The starting design is a 64-residue minibinder with helices followed by a C-terminal loop, and modelling finds no reliable way for it to sit on its target. That target is endoribonuclease YbeY from a Chloroflexota bacterium, possibly a single domain of it. All structures and binding effects here are computed, not measured.

Target sequence: MILIIVQENFRELVADQILTSAAEAVLLECEVQDSPSLLVRITDDEELKSLNLQYRGINKTTDVLSFPTDFTDPDLESRYLGDIVISYSRAEEQAQKRGHFIEAELQLLVVHGVLHLLGYDHGELKEKEEMWSIQSRILGKLGLDIDVEDK

Starting binder: MLETVIEIFNSLSEEQQEEVIRILAKNSDELIEIYKKTKDKEIMLFFYKFRIYIVGKGRKKPKV

Structure prediction before any mutation:
């Protein structure tokens, strides 16, 4: 139940499977049992900047935004976690800087985004350590050797 | 079309708005199946943008 929407300019550059595999790995690691749905959008810096300004008041682009759903209905067979929006060009720049492929960076950002949808955060030191630990395990299971603590 | 739908949504009571959100959340799998059948990117972009608007409207700030 993972929906992928890739902006036309990037459609041929992104395989849906790398995104769905990353999201599924998070759901599996966190032992999510109700088979929830979520959406991953791959888009450009202009859209991310627009969303960041509109919903966070920050007039800058970013690599990822996660829009958690605060709605819960116990009668639903399947729940909707929310939306993850990723800038392809920002991810590409970060991958080059970090010395790995774009696919690895996109998977990192999806993992990070799904953890946010599940209620993890990194505003407090204790929260950050927990989120970082889970993120590292998931990336390892995806076969990615990525250092997620970006100083 | 999106702007018109947003105007209609904003004209609803808070209770009606919550019911729309509930219906959309309940039918997430059906929306995915509609996309798979039609492959109409405009329909899927419409739902994506509408969901972002609903989630962002006075509820929680998105996370980075």
């Amino acid at each position: 139940m993972i929906l992928i929407i890739v902006q036309e300019n990037f459609r041929e550059l992104v395989a849906d499977q790398i995104l769905t595999s990353a999201a599924e790995a998070v759901l599996l690691e966190c032992e999510v049992q109700d088979s929830p749905s979520l959406l991953v959008r791959i888009t450009d810096d202009e859209e991310l900047k627009s969303l960041n300004l509109q919903y966070r008041g920050i007039n800058k682009t970013t690599d990822v935004l996660s829009f958690p759903t605060d709605f819960t209905d116990p009668d639903l067979e399947s729940r909707y976690l929310g939306d993850i929006v990723i800038s392809y060009s920002r991810a590409e720049e970060q991958a080059q800087k970090r010395g790995h492929f774009i696919e690895a960076e996109l998977q990192l950002l999806v993992v990070h985004g799904v953890l946010h949808l599940l209620g993890y955060d990194h505003g407090e030191l204790k929260e950050k350590e927990e989120m970082w630990s889970i993120q590292s395990r998931i990336l390892g299971k995806l076969g990615l050797d990525i250092d997620v603590e970006d100083k | 079309m999106l702007e018109t739908v947003i105007e209609i949504f904003n004209s609803l009571s808070e209770e009606q708005q919550e019911e729309v959100i509930r219906i959309l959340a309940k039918n997430s799998d059906e929306l995915i199946e509609i996309y798979k059948k039609t492959k109409d990117k405009e329909i899927m972009l419409f739902f994506y943008k509408f969901r972002i608007y609903i989630v962002g409207k006075g509820r929680k700030k998105p996370k980075v």

Each variant mutates the binder and is compared with the running best, initially the starting design.

## Variant 1

How is binding affected by Lys26 to Ser, Ile52 to Gly and Lys63 to Arg?

Prediction: Negatively. The mutations fall in helix 2, helix 3 and the loop, respectively. Glycine can destabilize a helix, but neither design docks reliably, so contacts cannot explain the result.

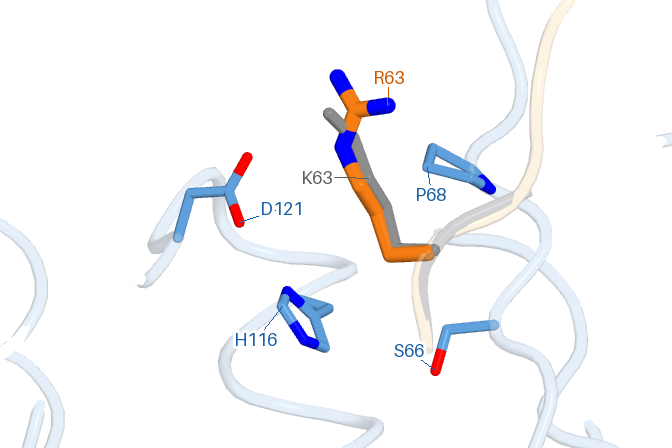
Lys63 to Arg near target Ser66, His116 and Asp121, with the old side chain gray, the new orange and target residues blue. These views use one predicted model apiece and draw its polar contacts as dashes; the discussion ignores those that don't recur across predictions.

## Variant 2

Is the interaction likely to be reinforced by Lys41 to Thr, Ile52 to His and Lys63 to Arg?

Prediction: No, likely left as is. Helix 3 loses a positive charge and gains an aromatic ring, but the binder's placement remains uncertain.

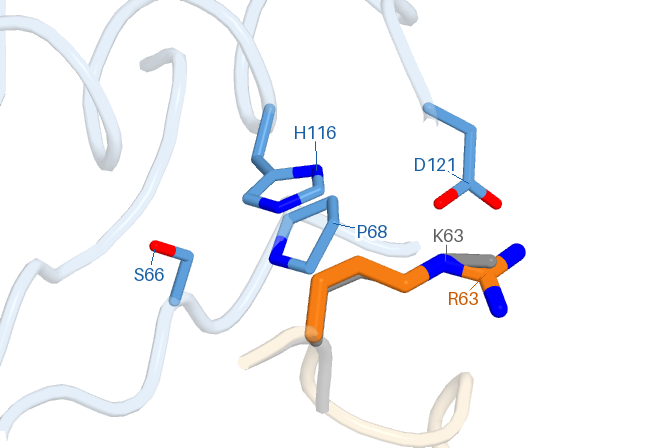
Lys63 to Arg near target Ser66, Pro68, His116 and Asp121.

## Variant 3

Are Ala25 to Ile and Lys41 to Glu expected to increase affinity?

Prediction: Yes, an increase is expected. A credible pose appears. Ile25, in helix 2, rests against target Thr69 and Phe71, while Glu41 forms a salt bridge with target Arg11. Added hydrophobic bulk and a complementary charge could each contribute. Both carry forward into the new running best.

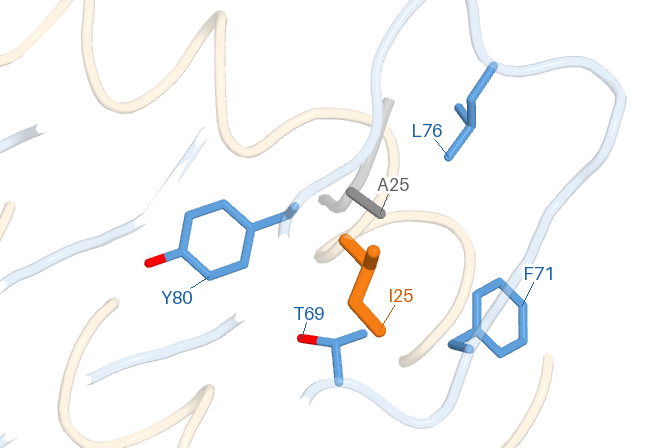
Ala25 to Ile near target Thr69, Phe71, Leu76 and Tyr80.

## Variant 4

Are Met44 to Arg, Tyr48 to Arg and Lys60 to Glu a help, a hindrance or neither?

Prediction: A major hindrance. The pose becomes unreliable. In helix 3, Met44 covered target Leu3 and Ile5, while Tyr48 lay against target Leu39, Arg41 and Val85 and hydrogen-bonded to target Glu47. Arginines probably suit this largely hydrophobic sheet poorly. Glu60 may also be repelled by target Asp70, which Lys60 touched.

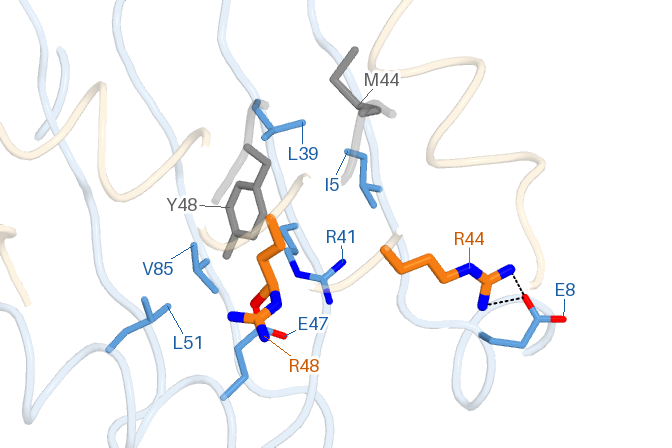
Tyr48 to Arg and Met44 to Arg near target Ile5, Leu39, Arg41 and Val85.

## Variant 5

Say we engineer in Arg22 to Lys and Ile52 to Thr: gain, loss or no real change?

Prediction: A large loss. Arg22, in helix 2, leaned on target Phe71, and Ile52 on target Tyr55, Phe67 and Asp83. Now no dependable pose emerges. Smaller, polar threonine may cover those rings poorly, though its effect is not isolated.

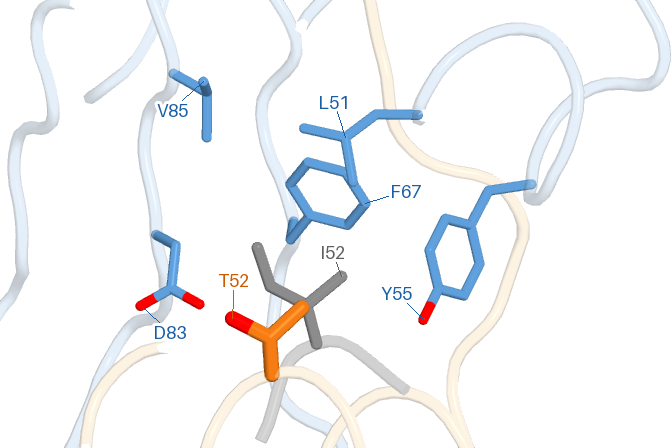
Ile52 to Thr near target Tyr55, Phe67 and Asp83.

## Variant 6

With Asp29 to Val, Arg51 to Gln and Lys61 to Arg, does binding drop?

Prediction: Yes, it drops. In helix 2, Val29 cannot make aspartate's hydrogen bonds to target Ser37 and Ser78. In helix 3, Arg51 packed against and hydrogen-bonded to target Tyr80 and formed a salt bridge with target Asp83; glutamine only grazes them. In the loop, Arg61 gains a hydrogen bond to target Arg56's backbone but brings like charges together.

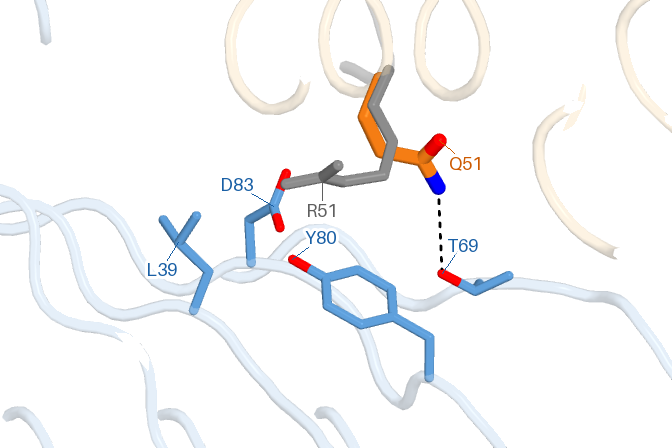
Arg51 to Gln near target Thr69, Tyr80 and Asp83.

## Variant 7

How is binding affected by Arg22 to Tyr, Ser28 to Ile and Lys63 to Thr?

Prediction: Negatively. In helix 2, Tyr22 keeps target Phe71 and adds Asp73, while Ile28 meets target Tyr80 as serine did. Thr63 retains the backbone hydrogen bond with target Ser66 and gains a hydrogen bond to target His116. It gives up lysine's salt bridge with target Asp121, however, a plausible cost.

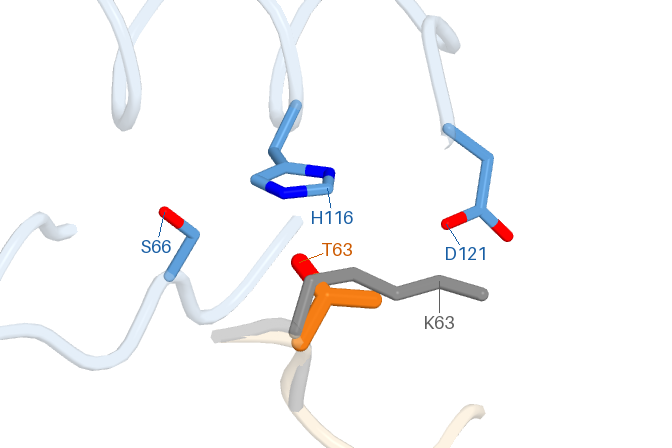
Lys63 to Thr near target Ser66, His116 and Asp121.

## Variant 8

Is the interaction likely to be reinforced by Arg51 to Asn, Ile52 to Leu and Val64 to Trp?

Prediction: No, likely undermined. The docking becomes uncertain. Terminal Val64 sat against target Arg56, its backbone hydrogen-bonding to target His112, His116 and His122. Tryptophan may be too bulky there, and asparagine too short to reach target Tyr80. Leucine's share is unclear.

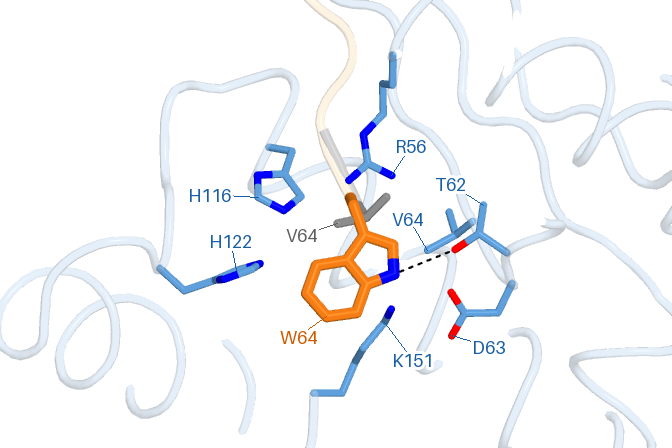
Val64 to Trp near target Arg56, His116 and His122.

## Variant 9

Are Asp29 to Ser and Pro62 to Ser expected to increase affinity?

Prediction: No; a decrease is expected. Ser29 loses the hydrogen bonds to target Ser37 and Ser78, merely brushing target Met1 and Leu3. Pro62 nestled among target Tyr55, Arg56, Leu65 and Phe67, whereas serine meets target His116 instead. Proline's rigid, nonpolar ring may help seat the loop.

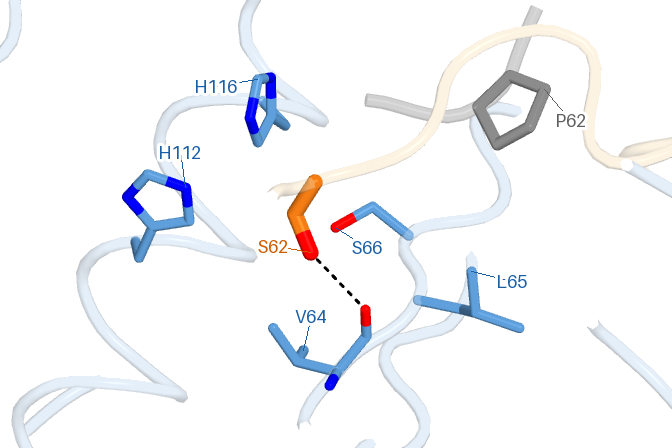
Pro62 to Ser near target Leu65, Ser66 and His116, with the old binder overlaid on the new pose.

## Variant 10

What is the verdict on Ile21 to Val, Glu41 to Gln and Arg51 to Met: help, hindrance or neither?

Prediction: Neither, really. The salt bridges to target Arg11 and Asp83 disappear, but Met51 still lies against target Tyr80. Val21, in helix 2, engages target Phe71 more fully than isoleucine did, and binder Phe47 and Val55 gain contacts. Nonpolar packing may offset the lost charge pairs.

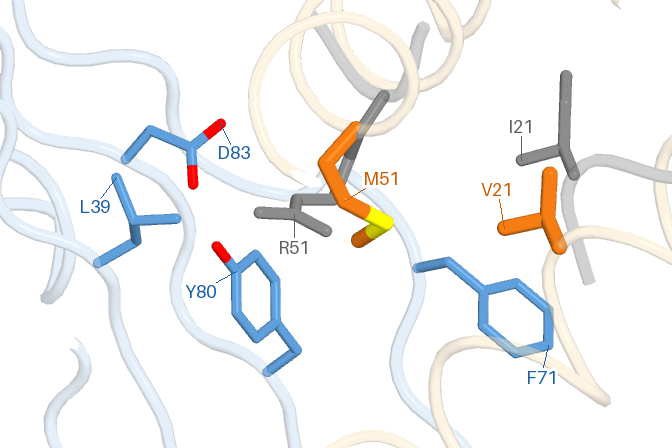
Arg51 to Met and Ile21 to Val near target Phe71, Tyr80 and Asp83.

## Variant 11

Suppose we introduce Arg22 to Lys, Lys61 to Thr and Val64 to Thr: gain, loss or no real change?

Prediction: Loss. Lys22 gains salt bridges with target Asp73 and Asp75, and position 61 stays peripheral. But Thr64's backbone hydrogen-bonds to target His112 and Lys151, abandoning His116 and His122, and binder Pro62 leaves target Leu65. A disturbed loop may outweigh the new bridges.

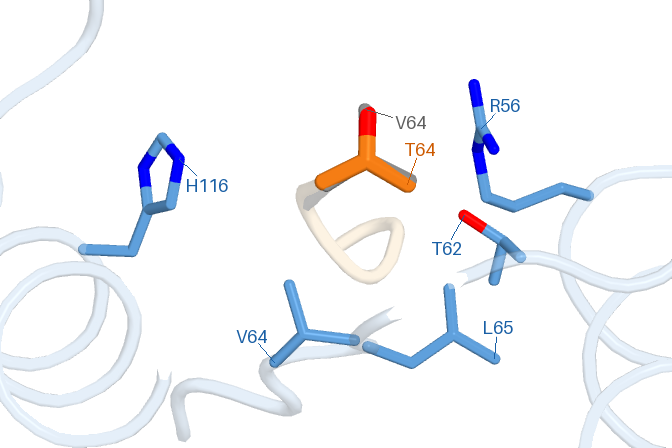
Val64 to Thr near target Arg56, Leu65 and His116.

## Variant 12

Judge the variant with Glu33 to Asp and Arg59 to Tyr: does binding drop?

Prediction: Yes, it drops. Arg59, in the loop, had no lasting partner; tyrosine reaches target Tyr55, Phe67 and Thr69 and hydrogen-bonds to target Asp83. However, the shorter Asp33 in helix 2 loses target Met1, binder Met44 leaves target Ile5, and binder Tyr48 leaves target Leu39 and Val85. The new contacts may come at the expense of packing on the sheet.

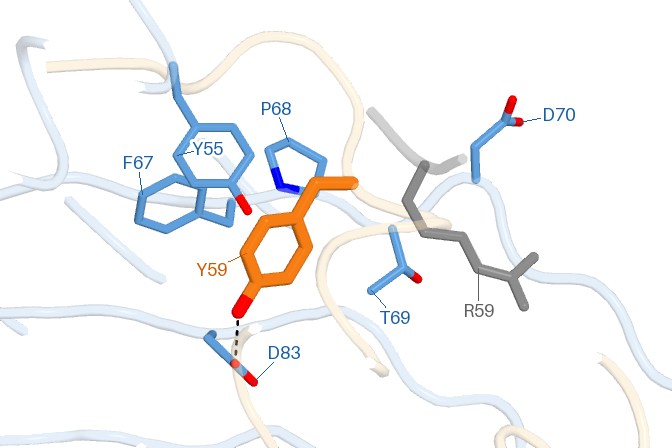
Arg59 to Tyr near target Tyr55, Phe67 and Asp83, with the old binder overlaid on the new pose.

## Variant 13

How is binding affected by Asp29 to Pro, Tyr48 to Leu and Lys49 to Phe?

Prediction: Very positively. Pro29 trades aspartate's hydrogen bonds for packing against target Met1 and Leu3. Leu48 keeps target Leu39 and Arg41 and adds Ile5, giving up Val85 and the hydrogen bond to Glu47. Phe49, replacing an unengaged lysine in helix 3, reaches target Glu47 and Leu51. Broader nonpolar coverage is a likely reason, though no mutation can be singled out. All three enter the running best.

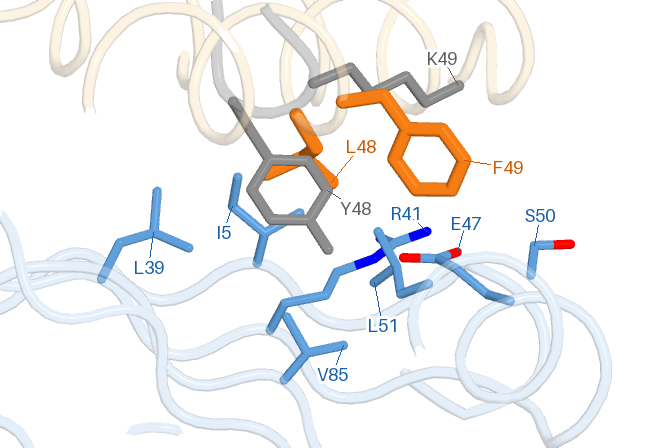
Tyr48 to Leu and Lys49 to Phe near target Ile5, Leu39, Glu47 and Leu51.

## Variant 14

Is the interaction likely to be reinforced by Glu18 to Lys, Ile25 to Asn and Ile32 to Ala?

Prediction: No, likely severely undermined. In the running best's helix 2, Glu18 touches target Phe71, Ile25 meets target Leu76 and Tyr80, and Ile32 covers target Leu3 and Ile5. The variant has no reliable placement, perhaps because polar asparagine and small alanine strip away hydrophobic contact.

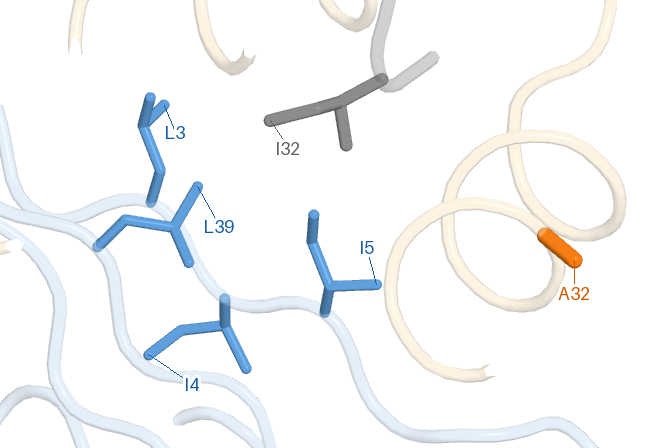
Ile32 to Ala near target Leu3, Ile5 and Leu39, with the variant overlaid on the earlier pose.

## Variant 15

Are Ile32 to Thr, Met44 to Leu and Lys61 to Ile expected to increase affinity?

Prediction: No; a large decrease is expected. The pose is again uncertain. Ile32 and Met44 both met target Ile5, while Lys61 only skimmed target Tyr55. Threonine's polarity or leucine's branching could spoil the fit against the sheet.

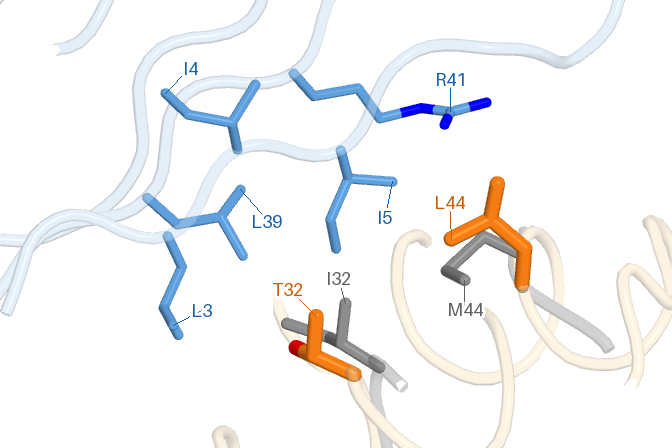
Ile32 to Thr and Met44 to Leu near target Leu3, Ile5 and Leu39.

## Variant 16

Are Gly56 to Val and Gly58 to Leu a help, a hindrance or neither?

Prediction: A major hindrance. Near the end of helix 3, Gly56 had no lasting contact and Gly58 only grazed target Tyr55, so lost contacts hardly explain why the docking becomes unreliable. The backbone may need glycine's flexibility or small size somewhere here.

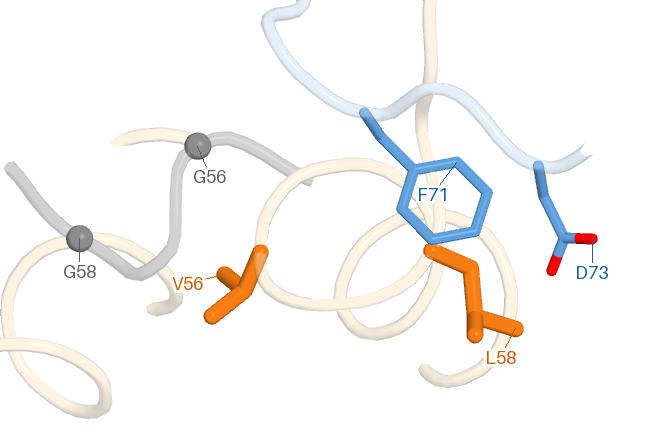
Gly58 to Leu and Gly56 to Val, with target Phe71 and Asp73 and the variant overlaid on the earlier pose.

## Variant 17

Say we engineer in Glu33 to Lys, Gly56 to Val and Arg59 to Gly: gain, loss or no real change?

Prediction: A large gain. The pose shifts. Lys33 reaches target Met1 and Val56 settles against target Tyr55 and Phe67, where neither predecessor held a contact. Gly59, like arginine, has no steady partner. Val56 also appeared in variant 16, so its setting matters: glycines at 58 and 59 may give the chain room to turn. All three mutations carry forward.

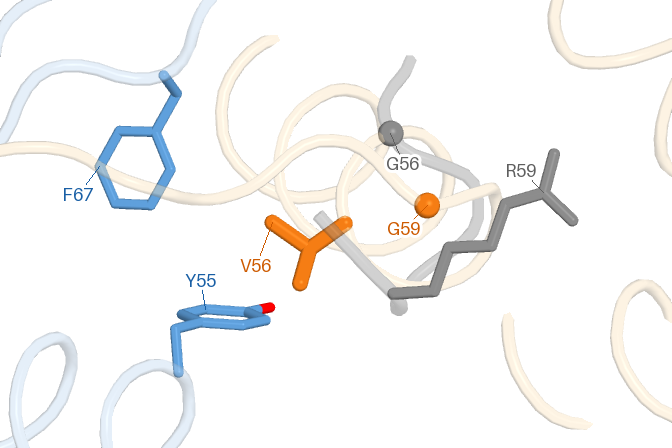
Gly56 to Val and Arg59 to Gly near target Tyr55 and Phe67.

## What the target wants

The best design overall combines the mutations of variants 3, 13 and 17. It has a confidently modelled interface and is predicted to bind far better than the start.

Final binder: MLETVIEIFNSLSEEQQEEVIRILIKNSPELIKIYKKTKDEEIMLFFLFFRIYIVVKGGKKPKV

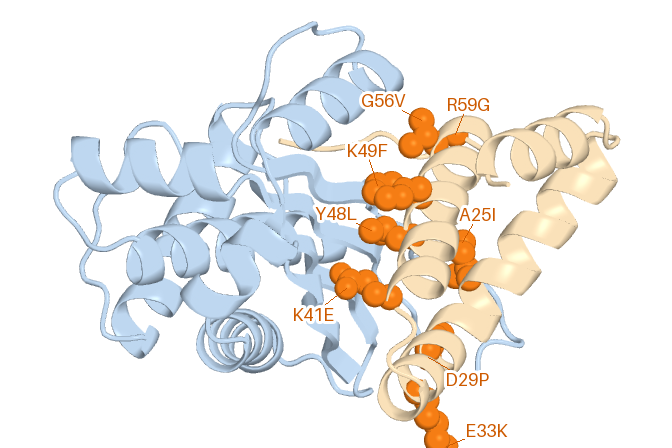
The final complex, with the target pale blue, the binder pale orange and side chains differing from the start as orange spheres.

Since mutations came in groups, individual preferences are inferences. The predictions favor nonpolar binder residues at 32, 44 and 48 over the target's sheet at Leu3, Ile5 and Leu39, with Pro29 alongside. They also favor hydrophobic side chains at binder positions 25, 49, 52 and 56: Ile25 on target Phe71, Phe49 on target Leu51, and Ile52 and Val56 on target Tyr55 and Phe67.

Binder position 51 appears to need a long side chain that reaches target Tyr80, such as arginine or methionine. Binder Glu41 and Lys63 complement target Arg11 and Asp121, although the Glu41 bridge seems replaceable. In the loop, the predictions favor keeping binder Pro62 and Val64, whose backbone meets the target's histidines.

They argue against arginines at binder positions 44 and 48, small or polar replacements for Ile25 and Ile32, and bulk at 58, 59 or 64. Extra contacts that displace the existing packing are also best avoided.